Engineer: The target is uL15, a protein of the large ribosomal subunit from Opisthokonta, possibly just one domain of it.

Its sequence is: MRNFHVRKSHYWCPTINVEKIWSLIPEHVQRQYSTTKSKAPVIDVVQSGYHKVLGKGKLPKQPVIVKAKFFSKRAEEKIKKVGGACLLVA

The starting minibinder is: HNAREDRRRREYRHNRRLLRGVLSQLLDVVREEGPSPSELRARLSVARQALELIPASFRPAVRAARALRRMERAGASSREVIRRLRRLLQ

Predicted starting complex, target first:
């Protein structure tokens, strides 16, 4: 059944899995936060070209605040589990 | 009605959703994981940091962040944190 033409921009939703989100920030910033669980870097995946965070892979046991347009349920759970937070970007 | 009023209403609803998302995520984690006192303190701190990313003009986020800071500094128990988070979410 061929009833719709859907433009690429209408469905454009680049994704990144939780296992890769720490790679979006410089290593020295990662080290700055590795000594404490009471502070977390903010990783805005939208600034890196991604819209949705998915839950594949392992997330280091280190808090991170993640900003994205969408989160899968699995991604939300993993981010919460390591002490982080999910912020939806408008 | 004008575009400026519509934008303010959308921004208000967005910020309210962000606030409620952070608080409910924290509530779920505290209930499900039963964190140690030091872990609870760290989770309050990261949640407060996340709330501080919401514009300060959205006063409910400022009040919630102050409540989290008070609980962090007082060494509040998981039971007290759960009670306070439920109240903030009402």
């Amino acid at each position: 059944m061929r009833n719709f033409h859907v433009r690429k921009s209408h469905y454009w939703c680049p994704t990144i899995n939780v296992e890769k989100i720490w790679s979006l920030i410089p290593e020295h910033v990662q080290r700055q936060y590795s000594t404490t669980k009471s502070k977390a870097p903010v990783i805005d995946v939208v600034q890196s070209g991604y819209h949705k965070v998915l839950g594949k892979g392992k997330l280091p046991k280190q808090p991170v605040i993640v900003k994205a347009k969408f989160f899968s349920k699995r991604a939300e759970e993993k981010i919460k589990k390591v002490g982080g937070a999910c912020l939806l970007v408008a | 009605h004008n575009a400026r009023e519509d934008r303010r209403r959308r921004e208000y609803r967005h910020n309210r959703r962000l606030l409620r998302g952070v608080l409910s995520q924290l509530l779920d984690v505290v209930r499900e994981e039963g964190p140690s006192p030091s872990e609870l303190r760290a989770r309050l701190s990261v949640a407060r940091q996340a709330l501080e990313l919401i514009p300060a003009s959205f006063r409910p986020a400022v009040r919630a962040a102050r409540a989290l800071r008070r609980m962090e500094r007082a060494g509040a128990s998981s039971r007290e944190v759960i009670r306070r988070l439920r109240r903030l979410l009402q």

Where does it sit?

Analyst: Its first two helices cover target strands bearing V42, I65 and L87, a loop around S38 and a helix carrying K80 and K81. The complexes are computed models, and every outcome is a prediction drawn from them, not a measurement.

Engineer: The first step mutates the binder's second helix with A42R. How does it fare?

Analyst: It ranks far worse. Alanine rests against target K37 and S38, and so does arginine, so the contacts don't explain the drop. A positive charge near K37 may be unwelcome.

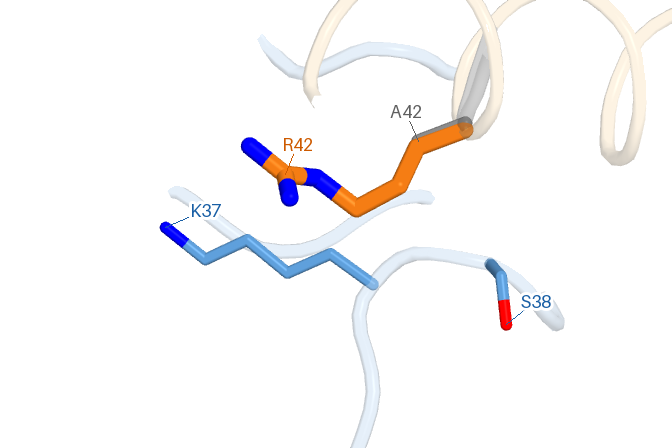
A42R beside target K37 and S38, with the old side chain gray, the new one orange and target residues blue. The close-ups each come from a single predicted structure, whose polar contacts are dashed; the description keeps to bonds found in a majority of the models.

Engineer: What about A50G, further along that helix?

Analyst: That ranks far worse. The alanine methyl touches target I65, whereas glycine only grazes I65 and L87. The mutation probably costs both hydrophobic contact and helix stability.

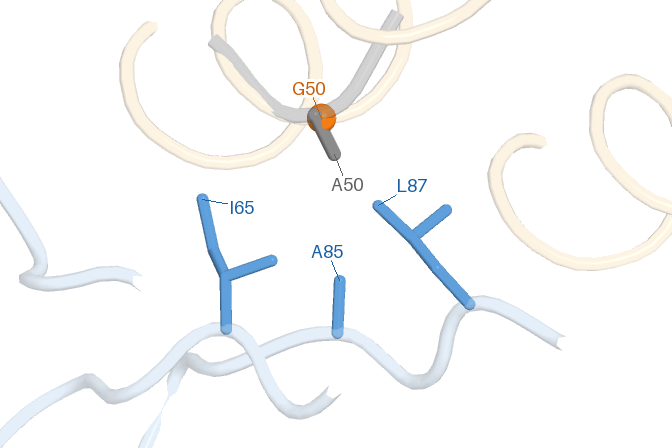
A50G with target I65, A85 and L87.

Engineer: And Q25H, in the binder's first helix?

Analyst: The design ranks worse. Both side chains lie against target K80, and histidine adds a hydrogen bond to its backbone, so the contacts leave the decline unexplained.

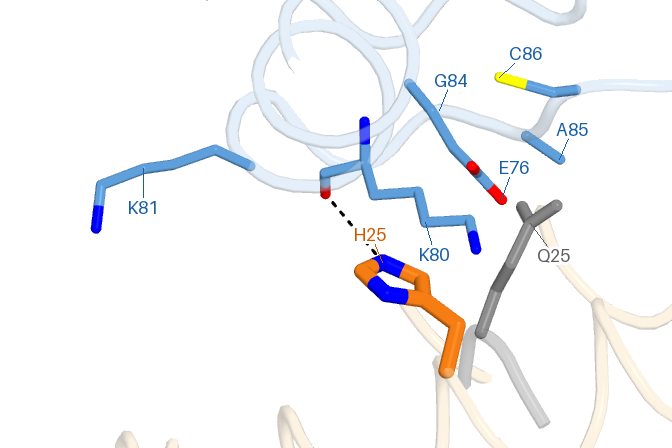
Q25H near target K80, K81 and C86.

Engineer: What does L53R do in the second helix?

Analyst: It ranks far worse. Leucine covers target V42 and L87, and with arginine the binder has no reliable placement. A charged group likely suits this hydrophobic patch poorly.

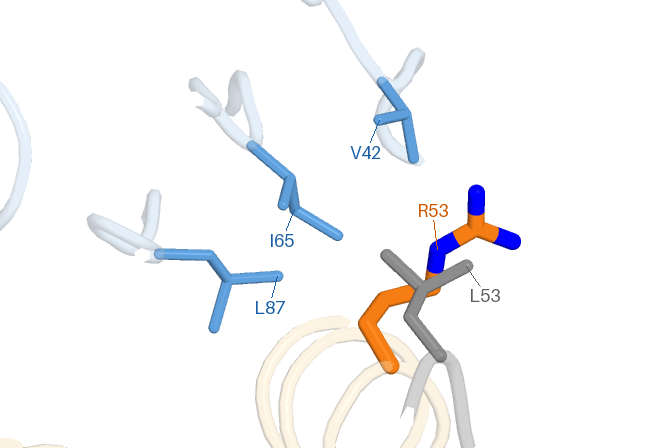
L53R with target V42, I65 and L87.

Engineer: How does V46T compare with the running best?

Analyst: Far worse. Valine nestles among target S38, A40, P63, I65 and G84, while the threonine variant cannot be placed with confidence. The two are similar in size, which suggests that a hydroxyl is costly in this largely nonpolar pocket.

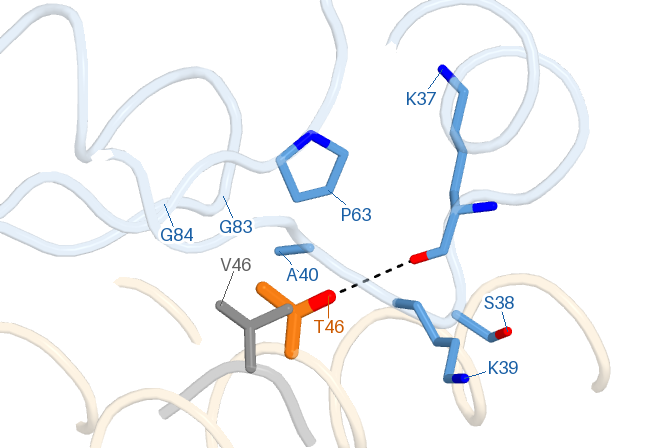
V46T among target S38, A40, P63 and G84.

Engineer: What happens with L53Y?

Analyst: This step ranks far worse. Tyrosine keeps leucine's contacts with target V42 and L87, and binder Q49 gains one with target K39. The contacts show no clear cause, though the ring may fit awkwardly.

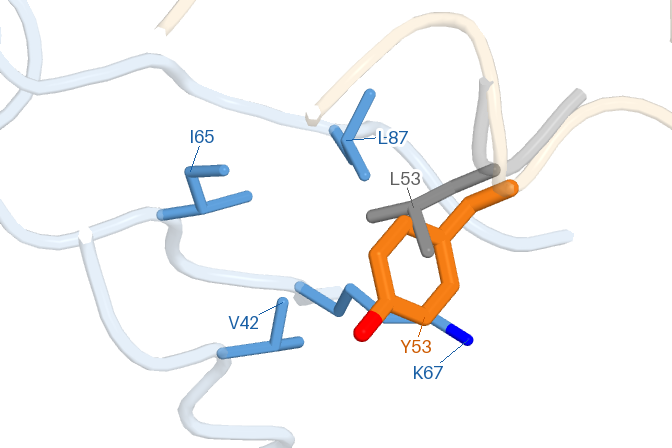
L53Y beside target V42, I65, K67 and L87.

Engineer: And A50R?

Analyst: It ranks far worse. Alanine sits against target I65, but the arginine variant's position is uncertain. I infer that a long, charged side chain has no room there.

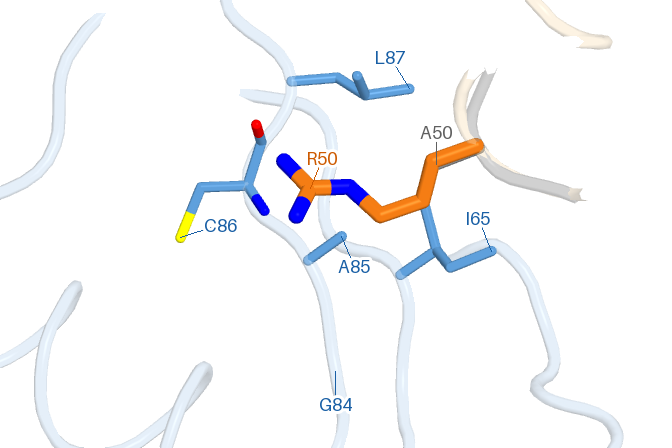
A50R laid onto the earlier design's pose, near target I65, A85 and L87.

Engineer: Where does V46F land?

Analyst: Far worse than the running best, with no dependable arrangement of the complex. The pocket that holds valine, between the target's S38 loop and P63, is probably too tight for a phenyl ring.

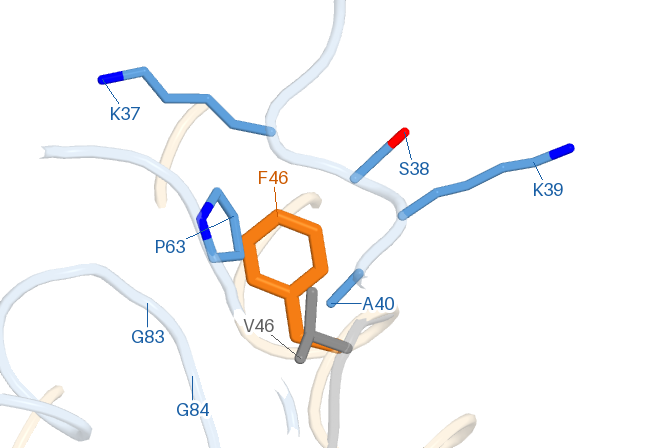
V46F overlaid on the earlier design's pose, with target S38, A40 and P63.

Engineer: What comes of A42P?

Analyst: It ranks better and becomes the running best. Proline touches target K37 and S38 just as alanine does, so new contacts aren't the explanation. Near the start of a helix, its ring may steady the backbone against that loop.

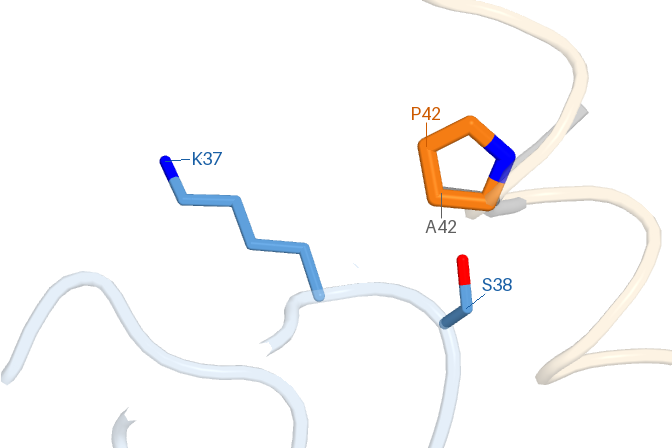
A42P beside target K37 and S38.

Engineer: With P42 carried forward, how does L53Y do?

Analyst: Again it ranks far worse. Tyrosine still meets target V42 and L87, but binder A50 loses touch with target I65. The larger ring may prop the helix away from the strands.

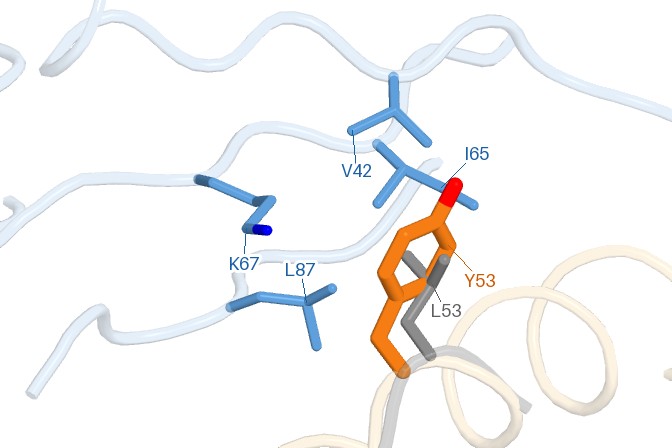
L53Y with target V42, I65, K67 and L87.

Engineer: And R43S, next to the proline?

Analyst: The result is far worse. Arginine hydrogen-bonds to the backbone of target K80 and K81, while serine makes no lasting contact. Binder Q25 also loses a hydrogen bond to the target's C86 backbone, and binder A50 leaves target I65. Arginine's reach to the end of the target helix seems to anchor the wider interface.

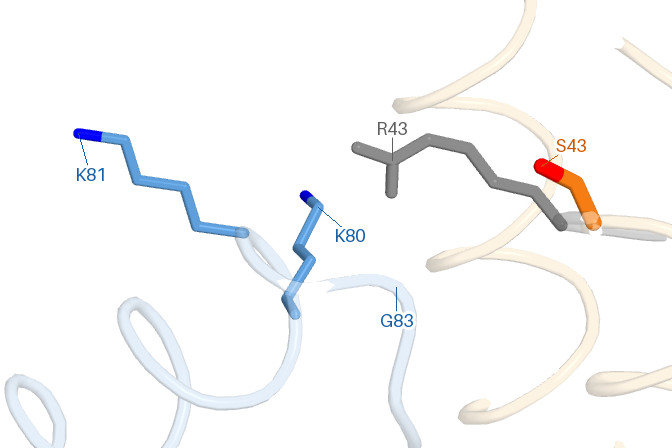
R43S near target K80, K81 and G83.

Engineer: How about A50L?

Analyst: It ranks far worse, and alanine's fit against target I65 gives way to an uncertain complex. Leucine is uncharged, so bulk is the likely problem. Taken with glycine and arginine, this suggests a space about the size of a methyl group.

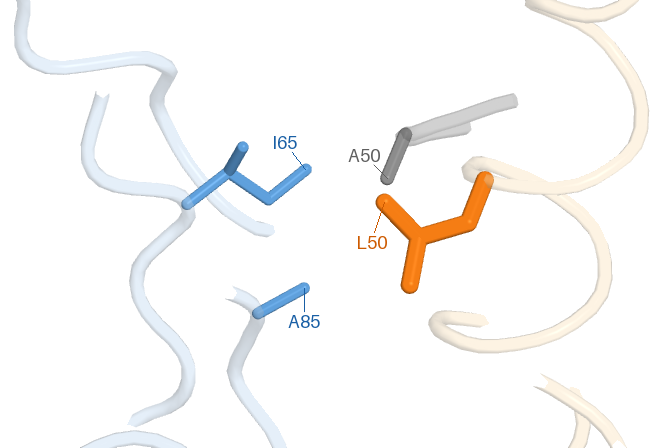
A50L with target I65 and A85.

Engineer: What does S45A give, in the same helix?

Analyst: A design that ranks better, and the new running best. Serine touches target S38 and hydrogen-bonds to its backbone, while alanine keeps only the packing. Alanine's greater helix propensity may outweigh a bond that water could readily replace.

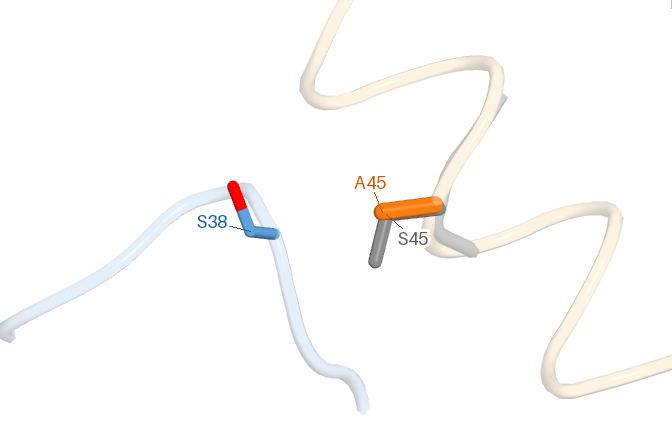
S45A beside target S38.

Engineer: Building on P42 and A45, what about R43Y?

Analyst: That ranks far worse. Arginine's hydrogen bonds to the target's K80 and K81 backbone are traded for a contact with G83, and binder P42 slips off target S38. As with serine, losing those bonds is the likely cost, and bulk appears to be no substitute.

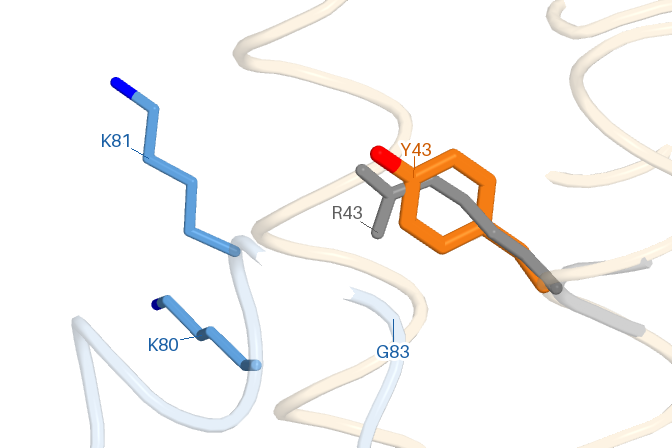
R43Y near target K80, K81 and G83.

Engineer: And L53M?

Analyst: It ranks worse, though the drop is smaller than with tyrosine or arginine. Methionine keeps target V42 and L87 and reaches K67, but binder A50 loses target I65. A flexible hydrophobic chain may only partly mimic leucine's branched shape.

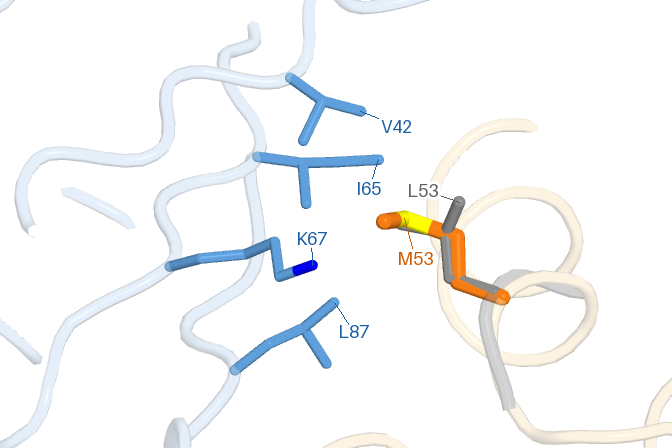
L53M with target V42, I65, K67 and L87.

Engineer: Back in the first helix, how does H14M fare?

Analyst: Worse than the running best. In this design histidine leans on A90 at the target's end, and methionine does likewise, so the contacts offer no reason.

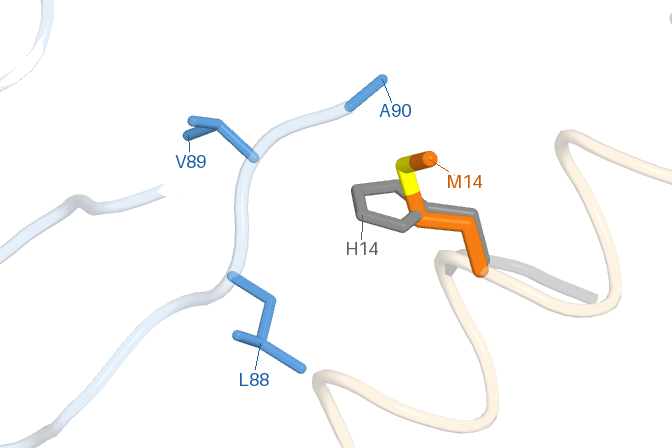
H14M beside target L88, V89 and A90.

Engineer: What does L53R do alongside P42 and A45?

Analyst: It ranks far worse here too. Without leucine over target V42 and L87, the binder again has no trustworthy placement, consistent with a patch that disfavors charge.

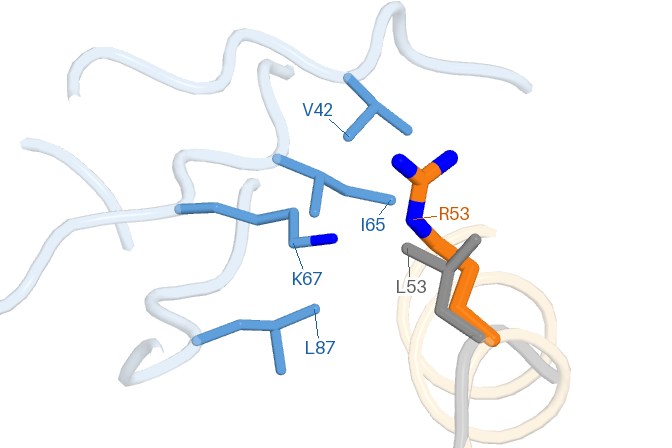
L53R superimposed on the earlier design's pose, with target V42, I65, K67 and L87.

Engineer: Which design is best overall?

Analyst: The one carrying A42P and S45A. It ranks far better than the start, and its interface is predicted with confidence.

Its sequence is: HNAREDRRRREYRHNRRLLRGVLSQLLDVVREEGPSPSELRPRLAVARQALELIPASFRPAVRAARALRRMERAGASSREVIRRLRRLLQ

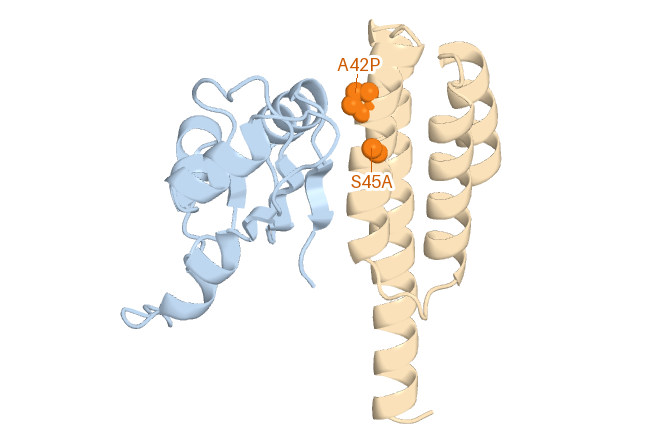
The final complex, with the target pale blue, the binder pale orange and the side chains from A42P and S45A as orange spheres.

Engineer: So what does this target want from a binder?

Analyst: The predictions favor a closely fitted second helix. That means valine at binder position 46 for the pocket by target A40 and P63, alanine at 50 against I65, and leucine at 53 over V42 and L87. They also favor arginine at 43 to reach the target's K80 and K81 backbone. Along the target's S38 loop, proline at 42 and alanine at 45 are preferred.

In the first helix, glutamine at 25 and histidine at 14 each outrank the one alternative tried. The model also has binder L18 against target L87 and L88, binder D28 in a salt bridge with target K80, and binder Q49 bonded to the target's A40 backbone, though no mutation tests these.

The predictions argue against a hydroxyl or a large ring at 46, shrinking or enlarging 50, charge or aromatic bulk at 53, arginine at 42, and giving up arginine at 43. An added contact alone is a poor guide here, since snug fit appears to matter more for predicted binding.